Mutational analysis of a minibinder against a bacterial MSMEG_0570 family protein

The starting design was a helical minibinder of 78 residues that sat mainly against one helix of its target, a bacterial MSMEG_0570 family protein. All structures and binding effects described here were computed, not measured.

Target sequence: MPEINFKIQWPDGKQETCYSPSLVVKKYFESGECYTVSDFVARSREALTIASDRVQAKYGFPCSRAIGQLQRIETTAKRYDASSDKQVTFLGFE

Starting design: SSEREELVDRLVRIYERNPERFERHMPNFMRRFRARHAARGGPPGSFLEDLREELLDLFEEFSPDEIRETIRQMEANS

Folding the sequences together gives this model.
């Protein structure tokens, strides 16, 4: 079960490389697309939760790195109002 | 049916026979599945078919050997 990184740009221009232990994130994002911050968080939560569940199915433990990645995304997203129209740009997979 | 579907059917039978063994291996998935199933409000007796469908989705990108390993771990961790 291959792991993957993906790169994003927050509305303030800061770029971040994010981790997923599963390719499932490919179902949730398109390279070059923009998402509101709240939509990005919702998609990330779904994708990284499934990714961690797949790790748990394979090994018997949740993926702490996937959980940590989601927590960092959620923490950074708190800089923006939940109703904000500001957008995250999905730059692609690495 | 496909080999993946047969292996997922084996996972459902593990749940039927010993749900505690299944839940010890996949507790986070089961907690979220129960919440989704309850929110959906499906017909009586839909629990196992809904579980089967969600396991098919969960294991979509697993090889048959990876699913066999999950089964082996569940059966070994009594």
């Amino acid at each position: 079960m291959p792991e993957i990184n993906f790169k994003i740009q927050w509305p303030d221009g800061k770029q971040e490389t994010c981790y997923s232990p599963s390719l499932v994130v490919k179902k949730y994002f398109e390279s070059g697309e923009c998402y509101t911050v709240s939509d990005f968080v919702a998609r990330s939560r779904e994708a990284l939760t499934i990714a961690s569940d797949r790790v748990q199915a394979k090994y018997g433990f949740p993926c702490s790195r996937a959980i940590g990645q989601l927590q960092r995304i959620e923490t950074t997203a708190k800089r923006y109002d939940a109703s904000s129209d500001k957008q995250v740009t999905f730059l692609g997979f690495e | 049916s496909s080999e993946r579907e047969e292996l997922v059917d084996r996972l459902v039978r593990i749940y039927e026979r010993n749900p505690e063994r299944f839940e010890r291996h996949m507790p986070n998935f089961m907690r979220r599945f129960r919440a989704r199933h309850a929110a959906r409000g499906g017909p009586p007796g839909s629990f196992l078919e809904d579980l089967r469908e969600e396991l098919l989705d969960l294991f979509e990108e697993f090889s048959p050997d990876e699913i066999r390993e999950t089964i082996r771990q569940m059966e070994a961790n009594s």

Binder residues H25 to F29 and R32 lay along target T49, D53, Q56 and A57. A second stretch, D57 to F62, gathered around target R54 and reached target M1 and K27, while E66, T70 and Q73 of helix 5 met the end of the target helix near A57 and K58. Each candidate was made from, and compared with, the best design so far, called the template. Residues belong to the binder unless assigned to the target.

1. S46→T/L58→F was predicted to boost binding and became the template. In helix 4, F58 kept the leucine's contacts with target D53 and R54 and also reached target A57, which H25 and M26 released. N28 gained a hydrogen bond to target D53, and R32 settled against target I50. The aromatic ring probably covered this helix face better, since position 46 made no stable contact, although neither mutation was tested alone.

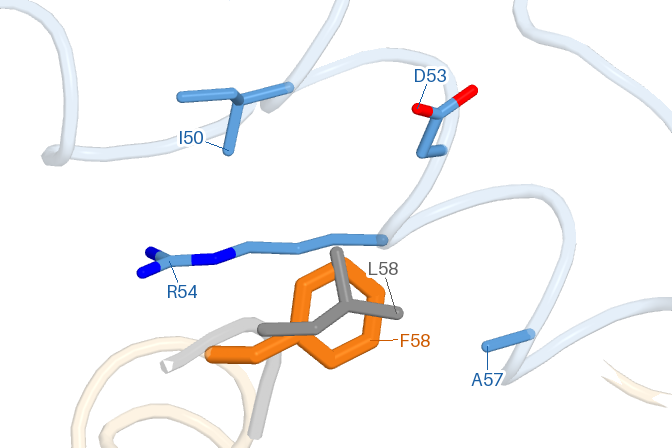
L58→F beside target I50, D53, R54 and A57, with the old side chain gray, the new one orange and target residues blue. Each close-up shows one of several predicted models, with close polar atoms joined by dashes; some don't hold up in repeat predictions, and the text doesn't count them.

2. R36→H/D57→Y/E60→A/F62→D was far inferior by the score, and no reliable pose emerged. In the template, D57 and E60 formed salt bridges with target K27, E60 also paired with target R54, and F62 rested on target R54, A57 and K58; R36 was peripheral. Removing these acids and the ring together plausibly cost both charge pairing and nonpolar cover.

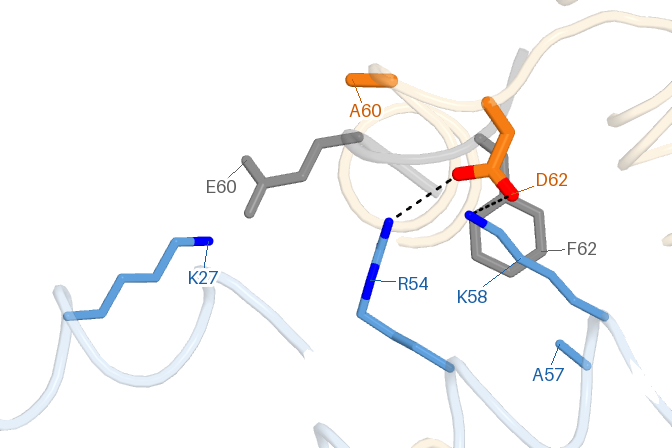
F62→D and E60→A with target K27, R54, A57 and K58.

3. With R17→E/M26→L/A39→E/D57→R, the modelled interaction became much weaker. R57 kept the backbone hydrogen bond to target R54 but lost the aspartate's salt bridge with target K27. L26 gained contact with target A57, and positions 17 and 39 stayed off the interface. A positive charge near the target lysine was the likeliest liability.

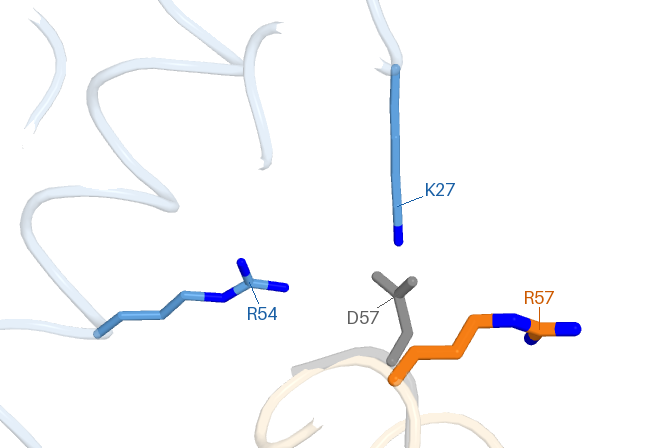
D57→R with target K27 and R54.

4. N28→K/R32→Y was predicted to diminish binding sharply, and the binder could not be placed with confidence. Both sites lay in helix 3, where N28 had hydrogen-bonded to target D53 and R32 had leaned on target I50. Lysine can pair with aspartate, but its length, or the rigid tyrosine ring, may have fitted poorly here.

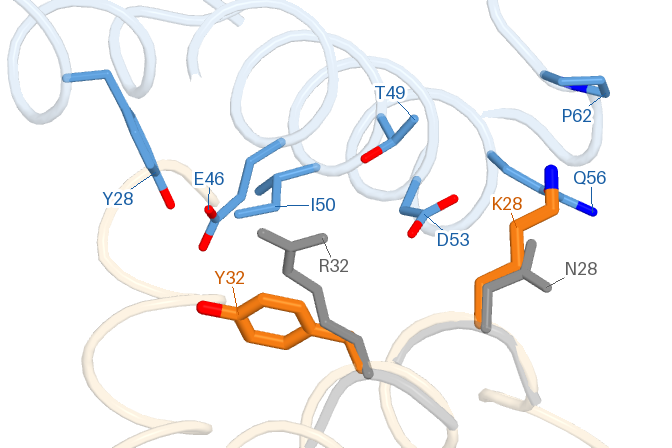
R32→Y and N28→K laid onto the template's pose, near target E46, T49, I50, D53 and Q56.

5. The candidate S1→D/R32→N/F58→L/T70→L proved far inferior by the score and gave no dependable pose. It shortened the side chain that had reached target I50 and removed the ring lying over target D53, R54 and A57. These losses probably mattered more than the changes at S1, which lacked stable contact, and T70, which only grazed target A57.

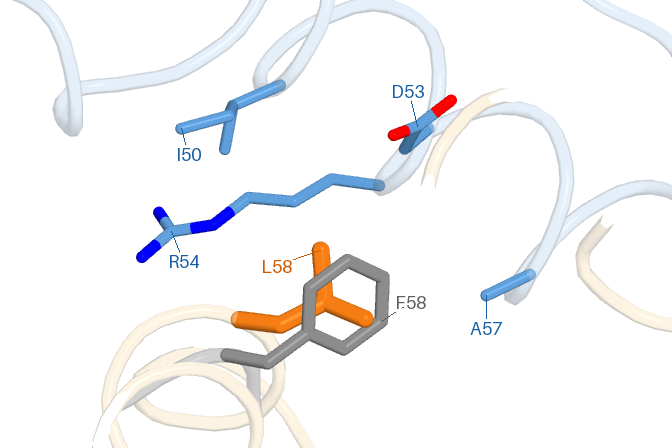
F58→L with target I50, D53, R54 and A57.

6. F58→L/F62→W made the modelled interaction much weaker and shifted the pose. Both positions lost target A57, although W62 reached target M1. H25 and M26 returned to target A57, while N28 and R32 let go of target D53 and I50. This return toward the starting arrangement suggested that F58 helped set the position of helix 3.

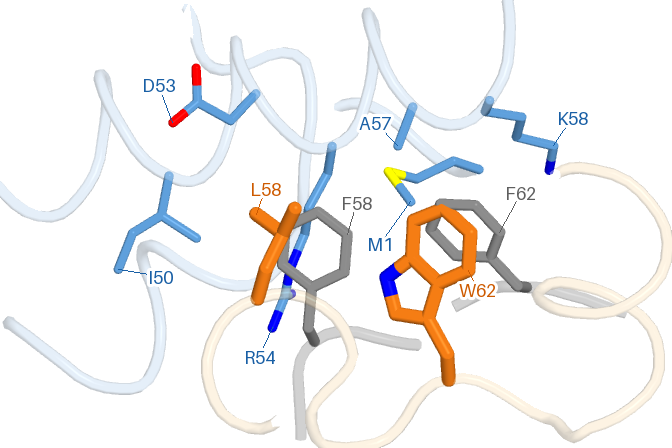
F58→L and F62→W with target M1, I50, D53, R54, A57 and K58.

7. For F58→W/E60→M, predicted binding was greatly diminished. W58 still lay against target D53 and R54 but lost target A57 and the backbone hydrogen bond to target R54. Neutral M60 gave up the salt bridges to target K27 and R54, and N28 left target D53. Tryptophan may have been too bulky, but its effect could not be separated from the lost charge.

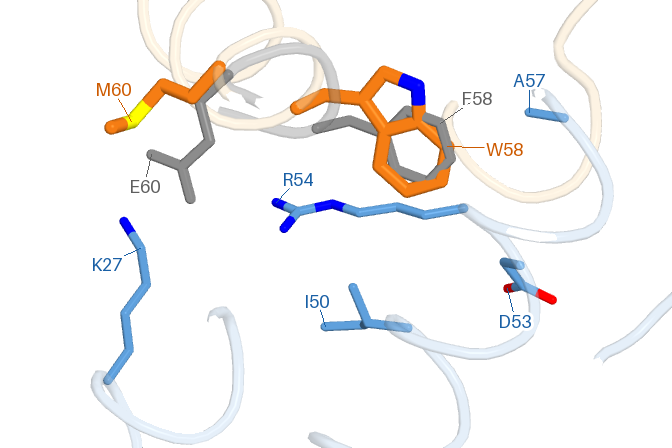
F58→W and E60→M with target K27, I50, D53, R54 and A57.

8. F29→N/F58→Y/E61→D/F62→R was far inferior by the score, with no trustworthy pose. In the template, loop residue E61 had fitted against target M1 and P2, hydrogen-bonded to target S22 and the L23 backbone, and paired with target R54. A shorter acid might not span that site. The other mutations all replaced phenylalanines with more polar groups, including a positive charge beside target R54 and K58.

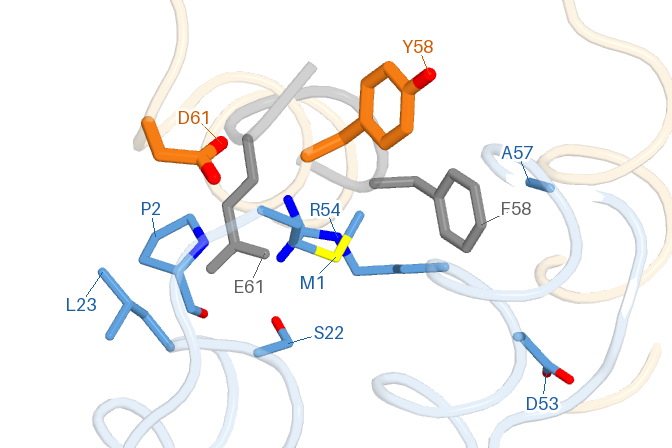
E61→D and F58→Y with target M1, P2, S22, L23, D53, R54 and A57.

9. R10→E/F58→L/T70→P was predicted to diminish binding. L58 again lost target A57, and N28 and R32 again released target D53 and I50. New contacts from H25, M26 and P27 to target Q56 and A57 apparently did not compensate. Position 10 stayed off the interface, and P70 only brushed the target, though proline may also have strained helix 5.

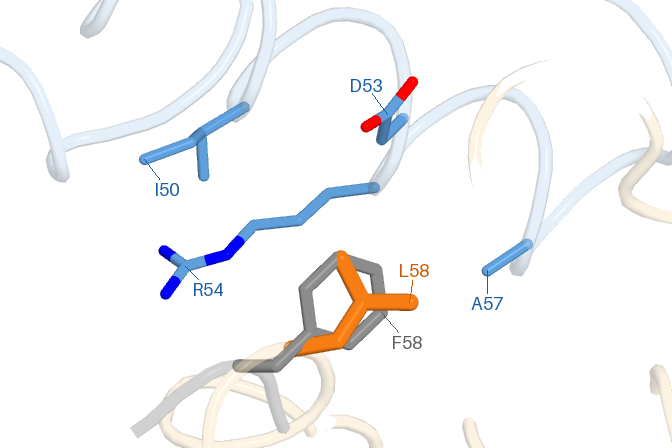
F58→L against target I50, D53, R54 and A57.

10. With S63→T/E69→A/Q73→R, the modelled interaction became stronger, and all three mutations were carried forward. Q73 had made no stable contact in the template, whereas R73 hydrogen-bonded to the backbone of target A57 and K58 and lay against target Y59 and G60. T70 also engaged target A57. Arginine suits the exposed carbonyls at a helix end and was the probable contributor, as positions 63 and 69 remained out of steady contact.

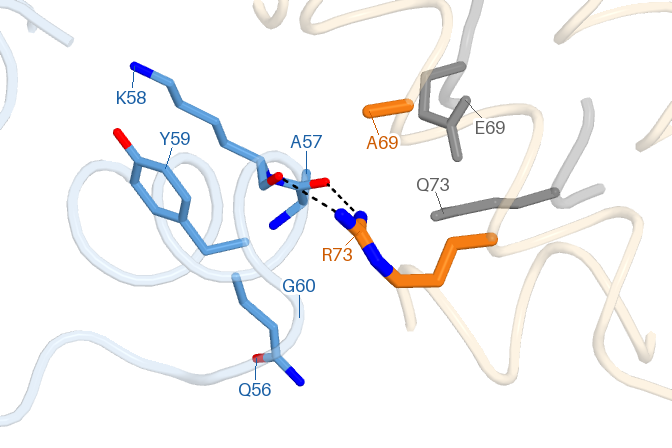
Q73→R and E69→A with target Q56 through G60.

11. F58→L/T70→N/R73→E was far inferior to the new template by the score. E73, unable to donate hydrogen bonds to carbonyls, made no lasting contact. N70 kept the hydrogen bond to target A57 without the threonine's packing, and L58 lost target I50 and A57. Helix 3 also traded target I50 and D53 for target T49 and Q56, so the cost may have been spread across the interface.

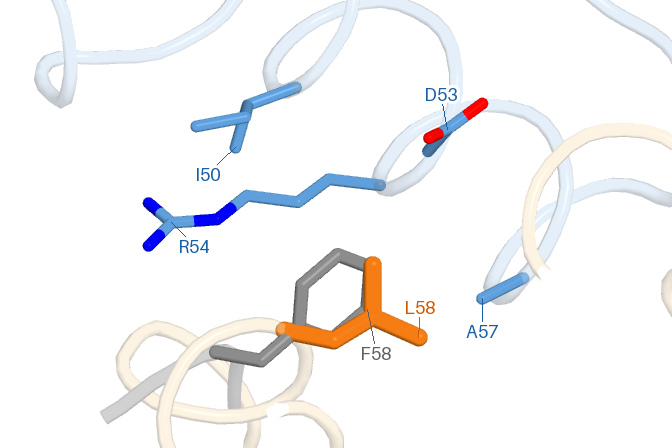
F58→L beside target I50, D53, R54 and A57.

12. R36→L/E60→V/E61→Q/R73→L weakened the modelled interaction. The neutralized loop lost its salt bridges from positions 60 and 61, and Q61, despite its similar size, did not keep the hydrogen bonds to target S22 and L23. L73 merely skimmed the end of the target helix, and L36 dropped a marginal contact with target E46. Lost charges and hydrogen bonds offered the simplest explanation.

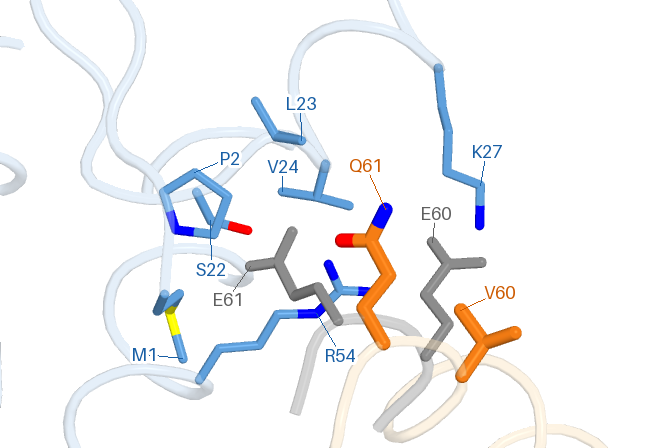
E61→Q and E60→V with target M1, P2, S22, L23, K27 and R54.

13. E61→T/T70→W was predicted to diminish binding substantially. The short, neutral T61 lost the glutamate's network with target P2, S22, L23 and R54. W70 still touched target A57 but no longer hydrogen-bonded to it, and R73 lost target K58, Y59 and G60, perhaps because the indole crowded it from one helical turn away.

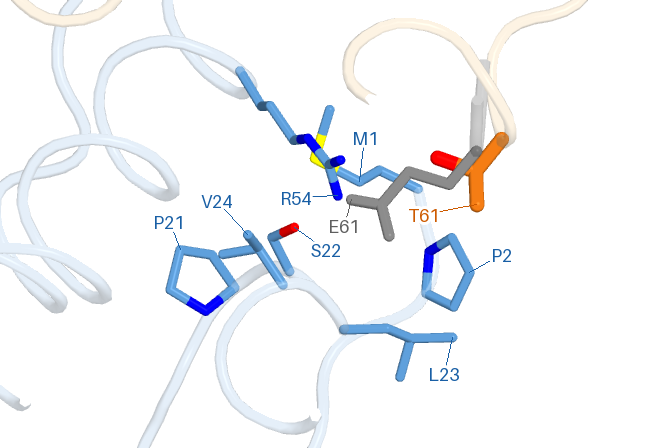
E61→T with target M1, P2, S22, L23 and R54.

14. By the score, E60→L/F62→E was far inferior, and its placement was uncertain. Leucine could not replace the salt bridges from E60 to target K27 and R54. As with aspartate in candidate 2, an acid at position 62 brought no rescue despite its basic neighbours, suggesting that this site needed nonpolar contact with target A57 and the aliphatic parts of target R54 and K58.

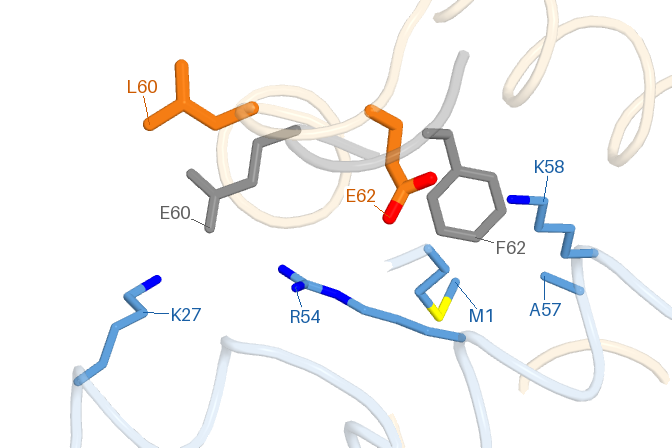
F62→E and E60→L with target M1, K27, R54, A57 and K58.

15. R36→H/F59→W/E61→T left the modelled interaction much weaker, without a reliable pose. R36 and F59 had made only glancing contact with target E46 and A57, respectively. Loss of the E61 network was the more evident explanation, although a larger ring at position 59 might also have disturbed helix 4.

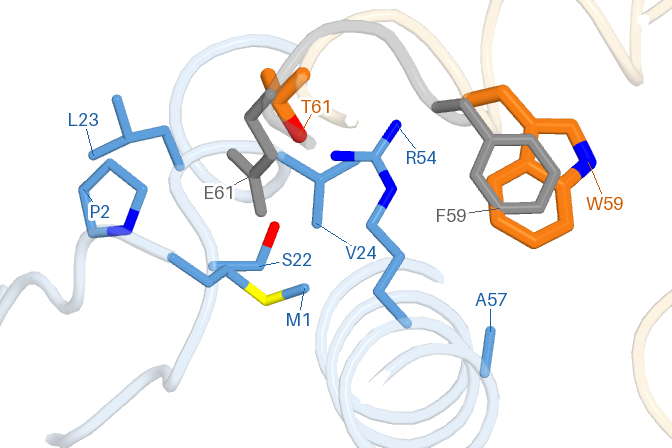
E61→T and F59→W with target M1, P2, S22, L23, R54 and A57.

16. F58→L/E61→D greatly diminished predicted binding. D61 preserved the salt bridge with target R54 but lost target P2, S22 and L23, implying that those contacts needed the length of glutamate as well as its charge. L58 gave up target I50 and A57, and N28 and R32 loosened as before, so either mutation could have contributed.

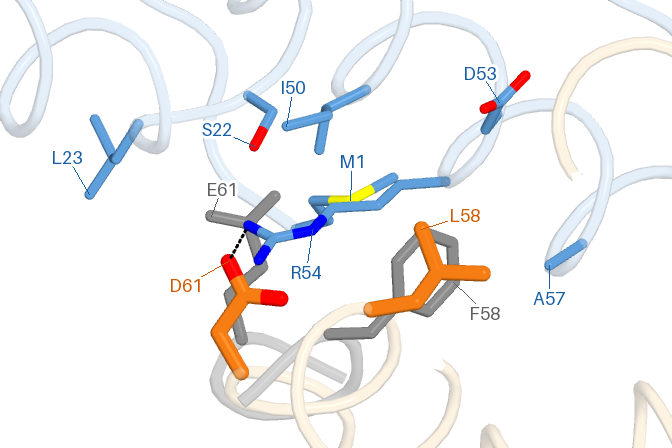
E61→D and F58→L with target S22, L23, I50, D53, R54 and A57.

17. E5→R/E20→A/F29→A/E54→S was superior by the score and became the template. F29 had scarcely met target D53, whereas A29 hydrogen-bonded to it through the binder backbone. R24, M26 and N28 gained contacts with target Q56, D53 and T49, respectively, although R32 lost a salt bridge with target D53. The smaller side chain may have let helix 3 settle closer. The other sites had no stable target contact, but indirect effects could not be excluded.

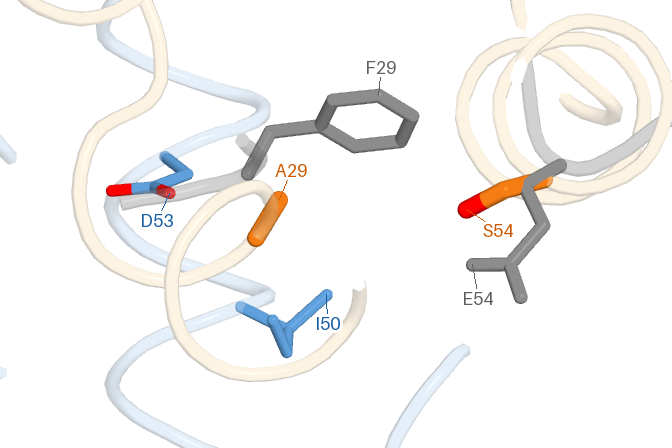
F29→A and E54→S with target I50 and D53.

18. With M26→Q/P27→K/E61→V/E66→T, the modelled interaction became far weaker, and no convincing pose was found. Valine could not reproduce the polar bonds from E61 to target S22 and R54, nor threonine the salt bridge from E66 to target K58. M26 had rested on target D53, with P27 close by, so their replacement may have added to the loss.

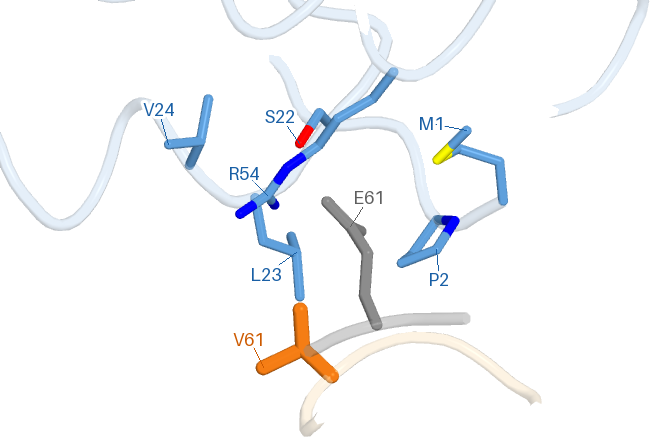
E61→V laid onto the template's pose, near target M1, P2, S22, L23, V24 and R54.

Candidate 17 was the best design overall, far superior to the start by the score and with a confidently predicted interface. It carried E5→R/E20→A/F29→A/S46→T/E54→S/L58→F/S63→T/E69→A/Q73→R.

Final design: SSERRELVDRLVRIYERNPARFERHMPNAMRRFRARHAARGGPPGTFLEDLRESLLDFFEEFTPDEIRATIRRMEANS

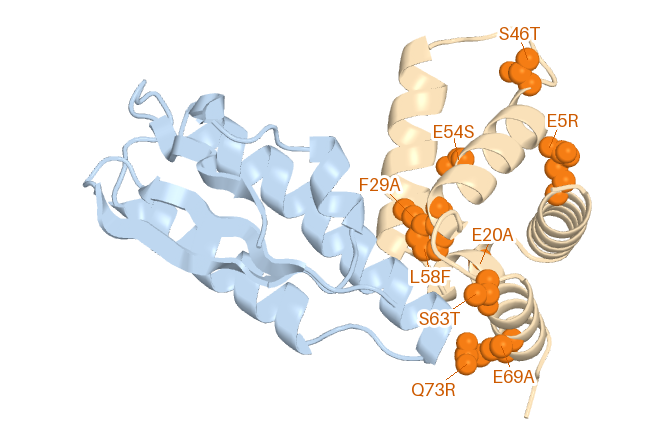
The final complex, with the target pale blue, the binder pale orange and side chains that differ from the start as orange spheres.

Because mutations always came in groups, the preferences of single positions remained inferences. At the centre, the predictions favored phenylalanines at binder positions 58 and 62, together covering the target helix from I50 to K58. Around them they favored acids: D57 and E60 facing target K27, E66 facing target K58, and a full-length glutamate at 61 linking target R54 to the site around target S22. On one flank, the preferred design had a small residue at 29, N28 bonded to target D53, and the long R32 reaching target E46 and I50. On the other, T70 and R73 donated hydrogen bonds to the backbone at the end of the target helix.

The predictions disfavored candidates with leucine, tyrosine or tryptophan at 58, a charge or tryptophan at 62, a shortened or neutral residue at 61, or no acid at 57 or 60. The same held for those that replaced N28, R32, T70 or R73. Overall, they favored a closely fitted aromatic centre, bordered by acids matched to the target's basic side chains and by hydrogen-bond donors for its exposed backbone.